The target was the bacterial [ribosomal protein bS18]-alanine N-acetyltransferase, the enzyme that acetylates the N-terminal alanine of ribosomal protein bS18. The sequence used may be one domain of it.

Target sequence: MDFYIKNVSKNDLAEILEIEKVCHARPWDEKAFNVEISKFFSALSFFFAARDKASDRLLGYIIADKIADYAHISNVAVAPEFRKNGIATGLLKQVERQVFAAGLSSLTLEVRENNEAALEMYKKFGYEIKGRRPKFYEDKYDGLIMWKRL

The binder was a minibinder of 74 residues.

Starting design: QLTDELLEKYLKSMKKHLEGMSKSEIIEKMKEDLKKPSFTLNILDENDNILQIEVSSKEDRDKFREFVKKLEQQ

This is the structural model for those sequences.
Amino acid sequence: MDFYIKNVSKNDLAEILEIEKVCHARPWDEKAFNVEISKFFSALSFFFAARDKASDRLLGYIIADKIADYAHISNVAVAPEFRKNGIATGLLKQVERQVFAAGLSSLTLEVRENNEAALEMYKKFGYEIKGRRPKFYEDKYDGLIMWKRL
Amino acid sequence: QLTDELLEKYLKSMKKHLEGMSKSEIIEKMKEDLKKPSFTLNILDENDNILQIEVSSKEDRDKFREFVKKLEQQ
């Protein structure tokens, strides 16, 4: 599958909201996404989407926020029908590249303890488990706290 | 090194990517940045390339502040 990555604009939000609803038990609302777009222009967030080159359909997105000298990945989603096509990997590479270019030294994130595919991907990218947040997801699944030094 | 040309590009890129954001909302955002002694602007060109400009010197901060004041008067 051939895709490209772009900076998110308000024109992407309708498609992002549709993916958000099917990917997350507690989906973000439009206001939260608008805040992230606005933060990008002050270099306080990183917000990218992947689009199919042929159809221009939105395939997935990633959000990270600058926190002092590191960035926190707060949202990653890929439309279920397009998973296992390297889209999450491409989005993660873009965020890491831009976080490094912005002079930040590390990235952190939380992943569900039972999300084996995401955990395997983050480990392959060099992320290490550094902690755990009990019942972080739906008051049921622990969140594994992972870090990577860039 | 902050110039009027760069600030016009910054405004243009925000308007394009934040379509529907009011002038007052853009001004308020820029005023929030000015509360910090140093901040960074991300400016997008026509090819989606990012140019980062740090605003930390008195000269750059004054130029940014004057740009916001002019925007308020329009």

No affinity was measured for any design described here; the structures and the binding outcomes alike are computed predictions.

In the starting model, the binder lay against a patch of the target centred on F41, with target residues N7 to K10 on one side and I37 to A43 running through the middle. Helix 1 of the binder supplied Y10, M14 and H17, all packed on target F41, and the loop after it supplied L18 and E19. Helix 2 placed K29 and D33 beside the target serines S38 and S42. Strand 1 paired with the target through N42, flanked by T40 and L44, while strand 2 brought D48 to target N7 and I50 to N7, F40 and Q98. Each design below was made from the baseline, the best design so far, and was compared with it.

Binder K29 and D33

K to R at position 29 with D to T at position 33, on the target: a probable impairment, by prediction. Both residues sat on helix 2. K29 had hydrogen-bonded through its side chain to the backbone of target S38 and also to target S42, where D33 made a bond of its own. In the new model R29 still bonded to S38 but no longer to S42, while T33 kept its bond to S42 and packed on it. The lost bond between position 29 and S42 may explain the result, although the two mutations were not separated. The baseline stayed as it was.

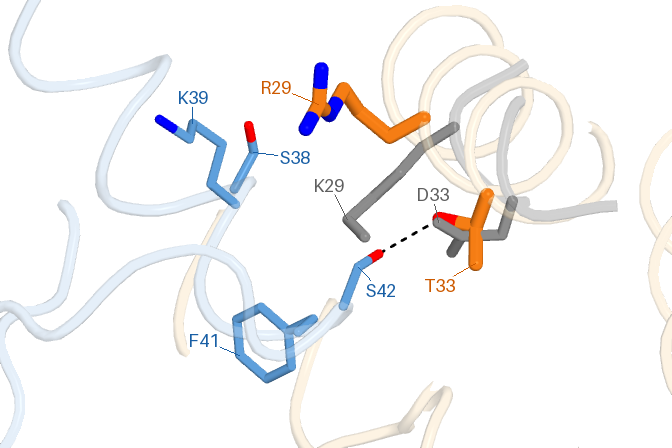
K29R and D33T on the binder, old side chains in gray and new ones in orange, beside target residues S38, K39, F41 and S42 in blue. The close-ups each come from a single predicted structure, whose polar contacts are dashed; the text follows the consensus of the predictions, so the two can differ.

Binder K35 and T40

For this binder, K to S at position 35 with T to R at position 40 was predicted to help binding. K35, on helix 2, had no steady contact with the target, and neither did S35. T40, on strand 1, had packed on target A43; R40 instead lay close to target K66, which carries the same positive charge. That proximity would ordinarily count against a design, so the contacts do not explain the gain. Both mutations were carried forward into a new baseline.

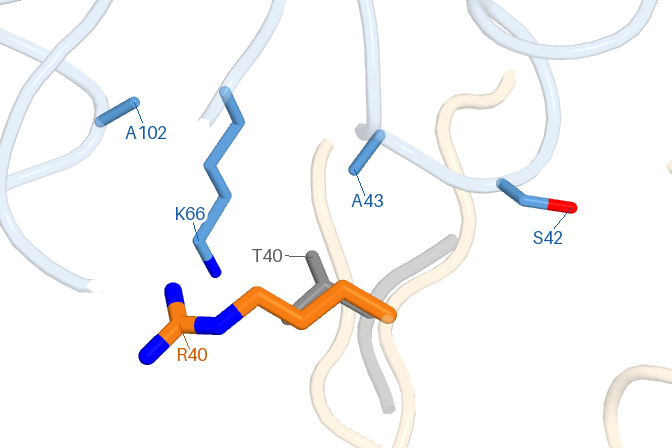
T40R on the binder, with target residues S42, A43, K66 and A102.

Binder Y10, N42 and Q52

For the variant with Y to I at position 10, N to V at position 42 and Q to N at position 52, the interface with the target was predicted to be far worse. Y10 had bonded through its side chain to the backbone of target F41 and packed on that residue. N42 had bonded through its side chain to the backbone of target F40, paired backbone to backbone with F41, and packed on F40, F41 and A43. Q52, on strand 2, had packed on A43. The model could no longer place the binder reliably, so no new contacts can be described. Isoleucine and valine have no polar side-chain group with which to replace the lost bonds, a likely part of the cause. The baseline was kept.

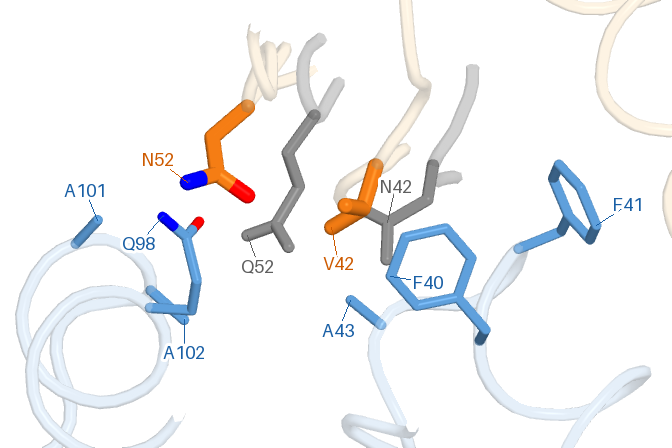
N42V and Q52N on the binder, with target residues F40, F41, A43, Q98, A101 and A102.

Binder R40, L44 and D48

R to V at position 40, L to P at position 44 and D to G at position 48, on the target: a severe impairment, as predicted. R40 had only its uneasy closeness to target K66 to lose. L44, on strand 1, had packed on target N7, F40 and F41. D48, on strand 2, had held N7 through both its side chain and its backbone. The new design had no dependable placement on the target. Glycine offers no side chain to bond with N7, which may have contributed, but three changes came together and none can be singled out. The baseline did not change.

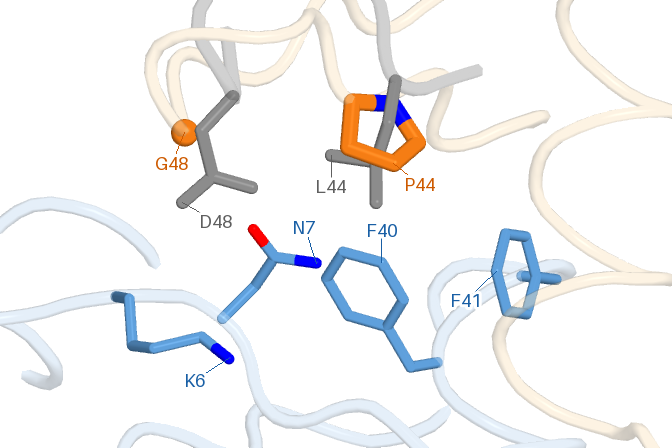
L44P and D48G on the binder, with target residues K6, N7, F40 and F41.

Binder N42

For this binder, N to P at position 42 was predicted to hinder binding greatly. This mutation stood alone, so the loss can be assigned to it. N42 had joined strand 1 to the target by its side-chain bond to the backbone of F40, its backbone pairing with F41 and its packing on F40, F41 and A43. With proline there, the model gave no trustworthy position for the binder. Proline's side chain cannot form the hydrogen bond that asparagine's did, which probably mattered. The baseline remained in place.

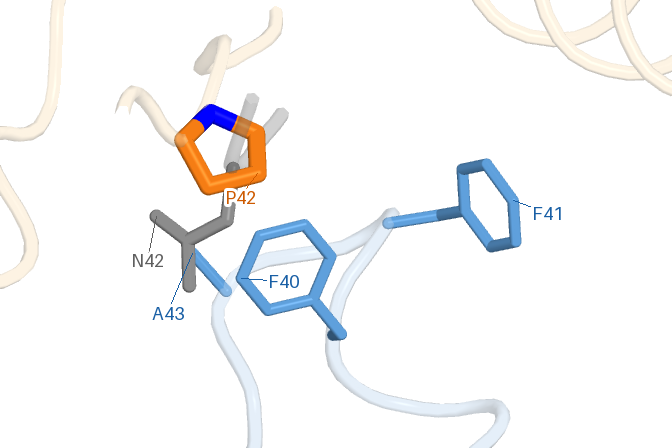
N42P on the binder, with target residues F40, F41 and A43.

Binder H17, R40 and I50

For the variant with H to Q at position 17, R to V at position 40 and I to V at position 50, the interface was predicted to bind worse. Q17 kept the contacts of H17, which were packing on target S9 and F41 and backbone pairing with K10, and added a hydrogen bond to S9. V40 packed on target A43 and no longer sat near K66. V50, however, touched only F40, where I50 had packed on both N7 and F40, and the backbone bond from binder D48 to N7 disappeared. Valine's smaller side chain may account for the weaker hold on N7. The baseline stood.

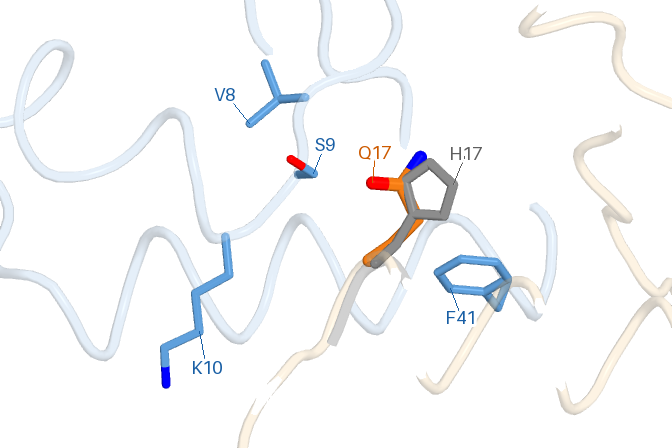
H17Q on the binder, with target residues V8, S9, K10 and F41.

Binder L18 and N42

L to Q at position 18 with N to W at position 42, on the target: a large probable impairment. L18, in the loop after helix 1, had packed on target I37, S38 and F41, and N42 had held the strand against F40 and F41. No reliable arrangement emerged for the new pair. Polar glutamine is a poor match for nonpolar I37 and F41, a plausible reason, but the tryptophan may have been equally to blame. The baseline was retained.

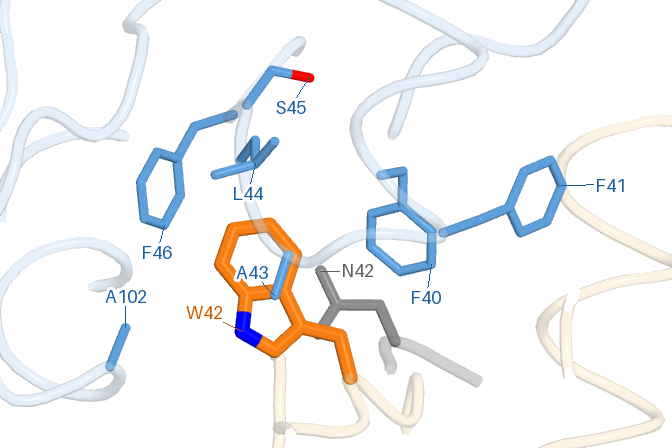
N42W on the binder, with target residues F40, F41, A43, L44, S45, F46 and A102.

Binder D48

For this binder, D to T at position 48 was predicted to hinder binding severely, and as the only mutation it bears the whole loss. D48 had bonded to target N7 through side chain and backbone and had packed on it. T48 made only marginal contact with N7. Threonine is also polar, but it lacks aspartate's negative charge, and that acidic group seems to be what served N7. The baseline was unaltered.

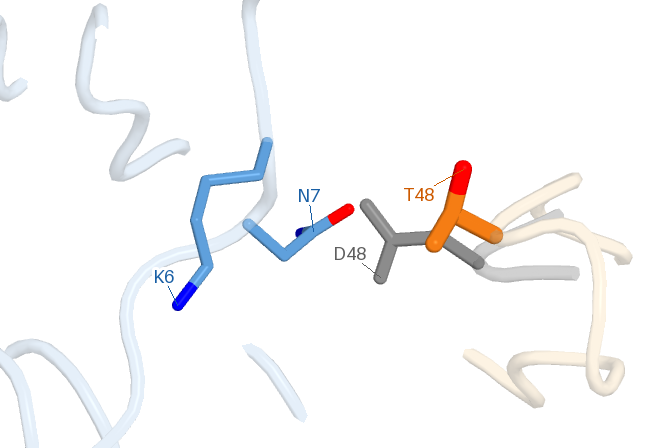
D48T on the binder, with target residues K6 and N7.

Binder K29, D48 and I50

For the variant with K to F at position 29, D to G at position 48 and I to K at position 50, the interface was predicted to be far worse. K29 had bonded to the backbone of target S38 and to S42, D48 had gripped N7, and I50 had packed on N7 and F40. None of the replacements could be placed with assurance. Lysine at position 50 would set a charge against nonpolar F40, one possible cause among three. The baseline held.

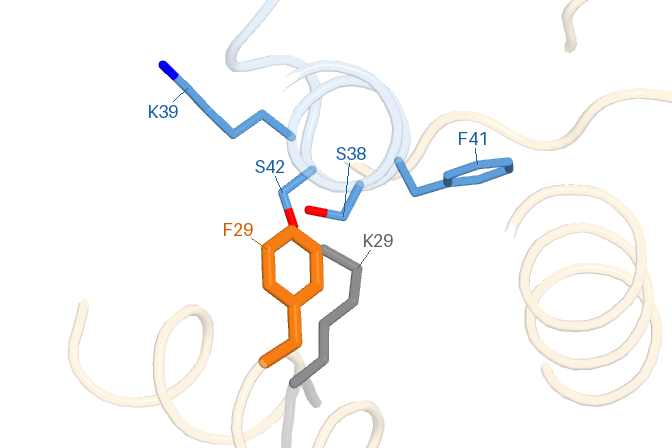
K29F on the binder, with target residues S38, K39, F41 and S42.

Binder H17, E19 and P37

H to N at position 17, E to K at position 19 and P to E at position 37, on the target: a probable improvement. N17 kept the packing of H17 on target S9 and F41 and its backbone pairing with K10. E19, in the loop, had packed only on target K10. K19 packed on K10, L13 and E30, formed a salt bridge with E30, and bonded through its backbone to N34. E37 had no steady contact, like P37 before it. The attraction between positive K19 and negative E30 is the likeliest source of the gain, though the mutations were not tested apart. All three joined the new baseline.

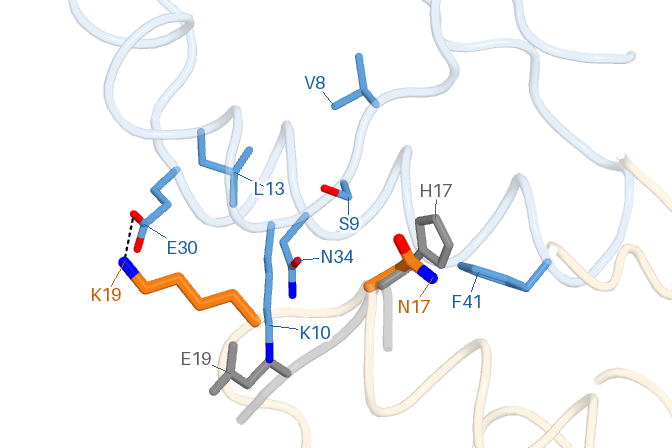
H17N and E19K on the binder, with target residues V8, S9, K10, L13, E30, N34 and F41.

Binder K29, L44 and D48

For this binder, K to R at position 29, L to I at position 44 and D to M at position 48 were together predicted to hinder binding greatly. R29 bonded to target S38 but lost S42 and packed on K39. I44 kept F40 and F41 but not N7. M48 had no steady contact, so everything D48 had given N7 was gone. Binder N42 also lost its packing on A43, while binder M21 gained some on S38. Methionine cannot supply a charged or hydrogen-bonding group to N7, probably a large part of the loss. The baseline was not replaced.

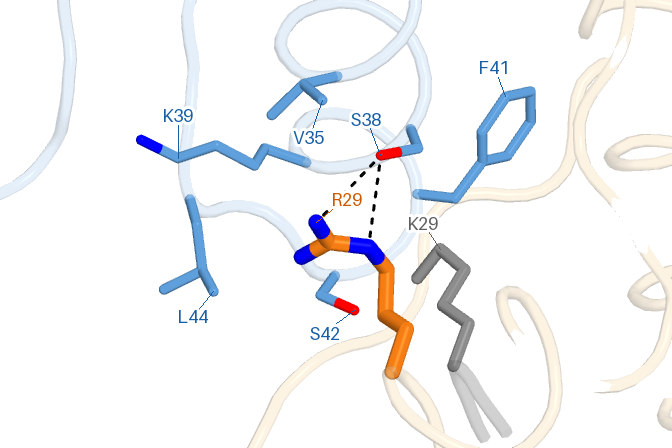
K29R on the binder, with target residues V35, S38, K39, F41, S42 and L44.

Binder L44

For the variant with L to I at position 44, the interface was predicted to bind better. I44 packed on target N7, F40 and F41, just as L44 had, and nearby binder D48 gained packing on K6. Leucine and isoleucine are both nonpolar and equal in size, so the contacts explain little of the gain. It does belong to this mutation, which was made alone. I44 entered the baseline.

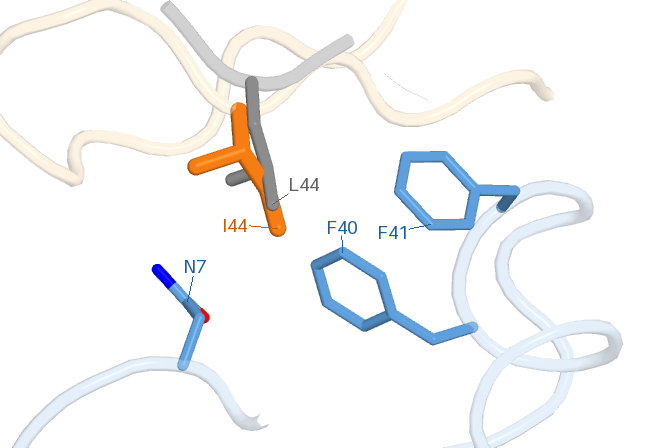
L44I on the binder, with target residues N7, F40 and F41.

Binder L18, K19 and I44

L to F at position 18, K to E at position 19 and I to L at position 44, on the target: a large probable impairment. The last two restored residues from earlier baselines; only F18 was new, and it packed on the same target residues as L18. E19 made slight contact with K10 and N11 and lost the salt bridge with E30. L44 lost N7, binder K29 lost its bond to the backbone of S38, and binder D48 lost K6, while binder Q52 gained packing on A43. Returning a negative charge near negative E30 is a likely contributor, but the effects cannot be divided. The baseline was left alone.

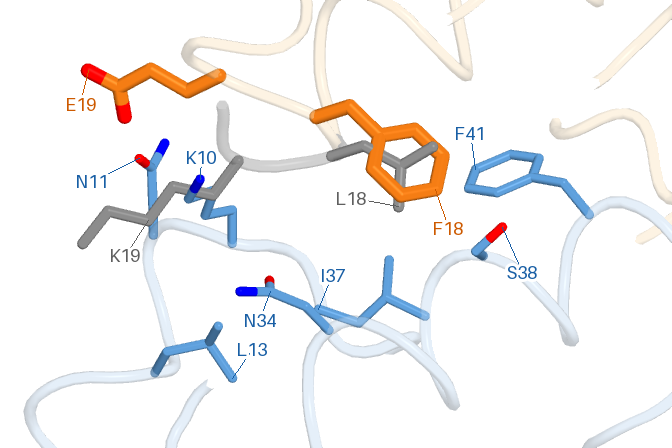
L18F and K19E on the binder, with target residues K10, N11, L13, N34, I37, S38 and F41.

Binder S13 and N42

For this binder, S to D at position 13 with N to E at position 42 was predicted to hinder binding severely. S13, on helix 1, had only grazed target F41, and D13 had no steady contact. N42 had bonded to the F40 backbone and paired with F41, whereas E42 formed a salt bridge with target R97. The binder as a whole had settled differently on the target. Attraction between the new negative charge and R97 may have favored that shift, at the expense of the original strand contacts. The baseline persisted.

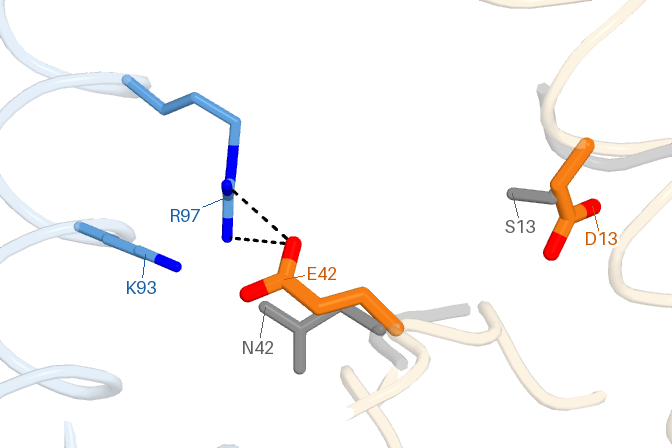
S13D and N42E on the binder, with the old binder laid onto the new pose, and target residues K93 and R97.

Binder N17 and D48

For the variant with N to M at position 17 and D to Q at position 48, the interface was predicted to be far worse. M17 kept N17's packing on target S9 and F41 and its backbone pairing with K10, and binder S13 gained packing on F41. Q48 retained only a backbone bond to N7, without the side-chain bonds or the packing on K6 and N7. Glutamine is polar but uncharged, so the missing acidic group is the likelier cause. The baseline carried on.

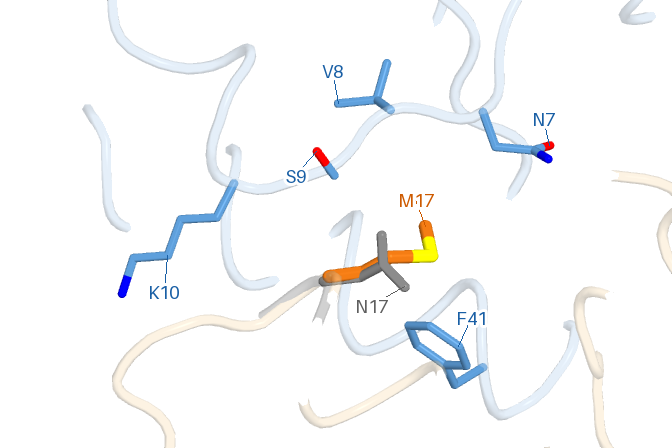
N17M on the binder, with target residues N7, V8, S9, K10 and F41.

Binder K15, L18 and I44

K to Y at position 15, L to S at position 18 and I to Y at position 44, on the target: a severe impairment, by prediction. K15, on helix 1, had bonded through its backbone to target K10. L18 had packed on I37, S38 and F41, and I44 on N7, F40 and F41. The model found no credible placement for the new design. Small, polar serine could hardly replace leucine's nonpolar packing, which may be part of the reason. The baseline was preserved.

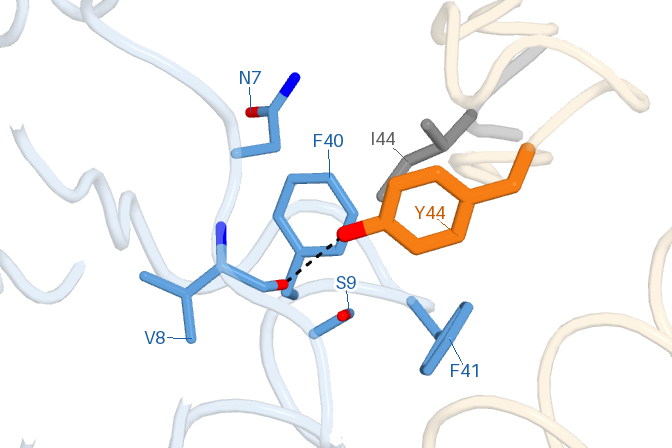
I44Y on the binder, with target residues N7, V8, S9, F40 and F41.

Binder N17, K19 and L41

For this binder, N to Q at position 17, K to G at position 19 and L to F at position 41 were together predicted to hinder binding greatly. Q17 kept all of N17's contacts. G19 made only faint contact with target K10 and N34, losing the salt bridge with E30. On strand 1, L41 had lightly touched target F41, and its phenylalanine replacement touched target F41, S42 and A43 just as lightly. Glycine has no charge to offer E30, the most likely reason for the loss. The baseline again stood.

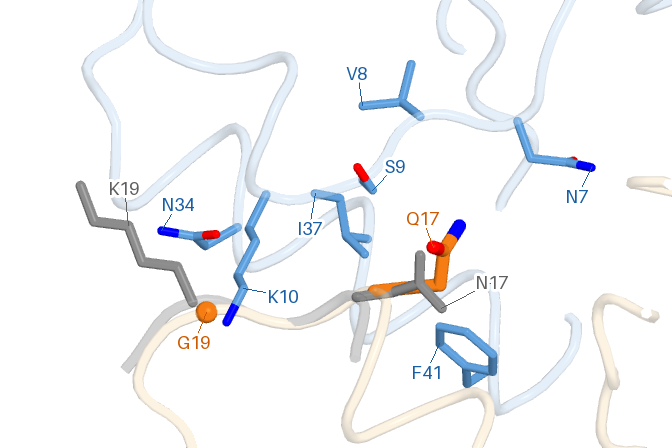
N17Q and K19G on the binder, with target residues N7, V8, S9, K10, N34, I37 and F41.

The best design overall

The best design was therefore the one completed by L to I at position 44. It also carried S35, R40, N17, K19 and E37, and it was predicted to bind far better than the starting design.

Final design: QLTDELLEKYLKSMKKNLKGMSKSEIIEKMKEDLSKESFRLNIIDENDNILQIEVSSKEDRDKFREFVKKLEQQ

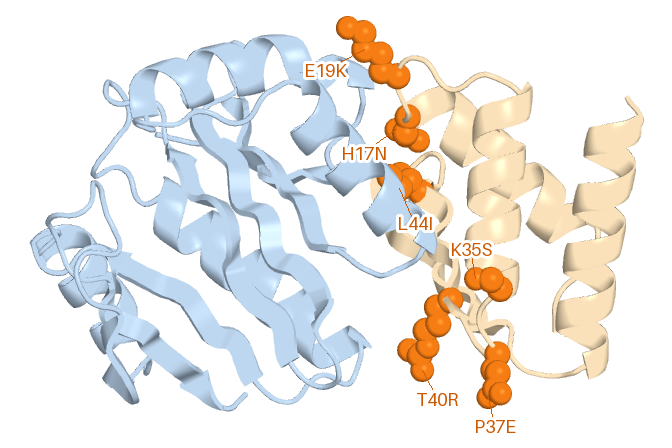
The whole final complex, with the target in pale blue, the binder in pale orange, and the side chains that differ from the start as orange spheres.

What this target wants from a binder

The predictions favor a binder that keeps two polar anchors on its strands. Position 42 should be asparagine, bonded to the backbone of target F40 and paired with F41: proline alone was ruinous there, and valine, tryptophan and glutamate all appeared in designs that fared far worse. Position 48 should be aspartate facing target N7. Threonine alone failed badly, and designs with glycine, methionine or glutamine did no better.

Around these anchors, the surface formed by target N7, F40 and F41 favors nonpolar side chains. Isoleucine at position 44 was the one such choice tested alone, and it was preferred to leucine. Leucine at position 18 and isoleucine at position 50 also appear worth keeping, as does tyrosine at position 10, but their replacements were only ever tried alongside other mutations.

Near target E30, a positive side chain is favored. K19 arrived with a gain, and designs that replaced it with glutamate or glycine lost heavily, though never through that change alone. Lysine at position 29, beside target S38 and S42, likewise looks better than arginine or phenylalanine, with the same reservation. Position 17 kept its main contacts with several different side chains, so it seems more forgiving. The benefit that came with S35 and R40 remains unexplained and makes a weak basis for a rule.

What to avoid, on these predictions, is proline in the pairing strand, loss of the acidic group facing N7, and negative charge near E30.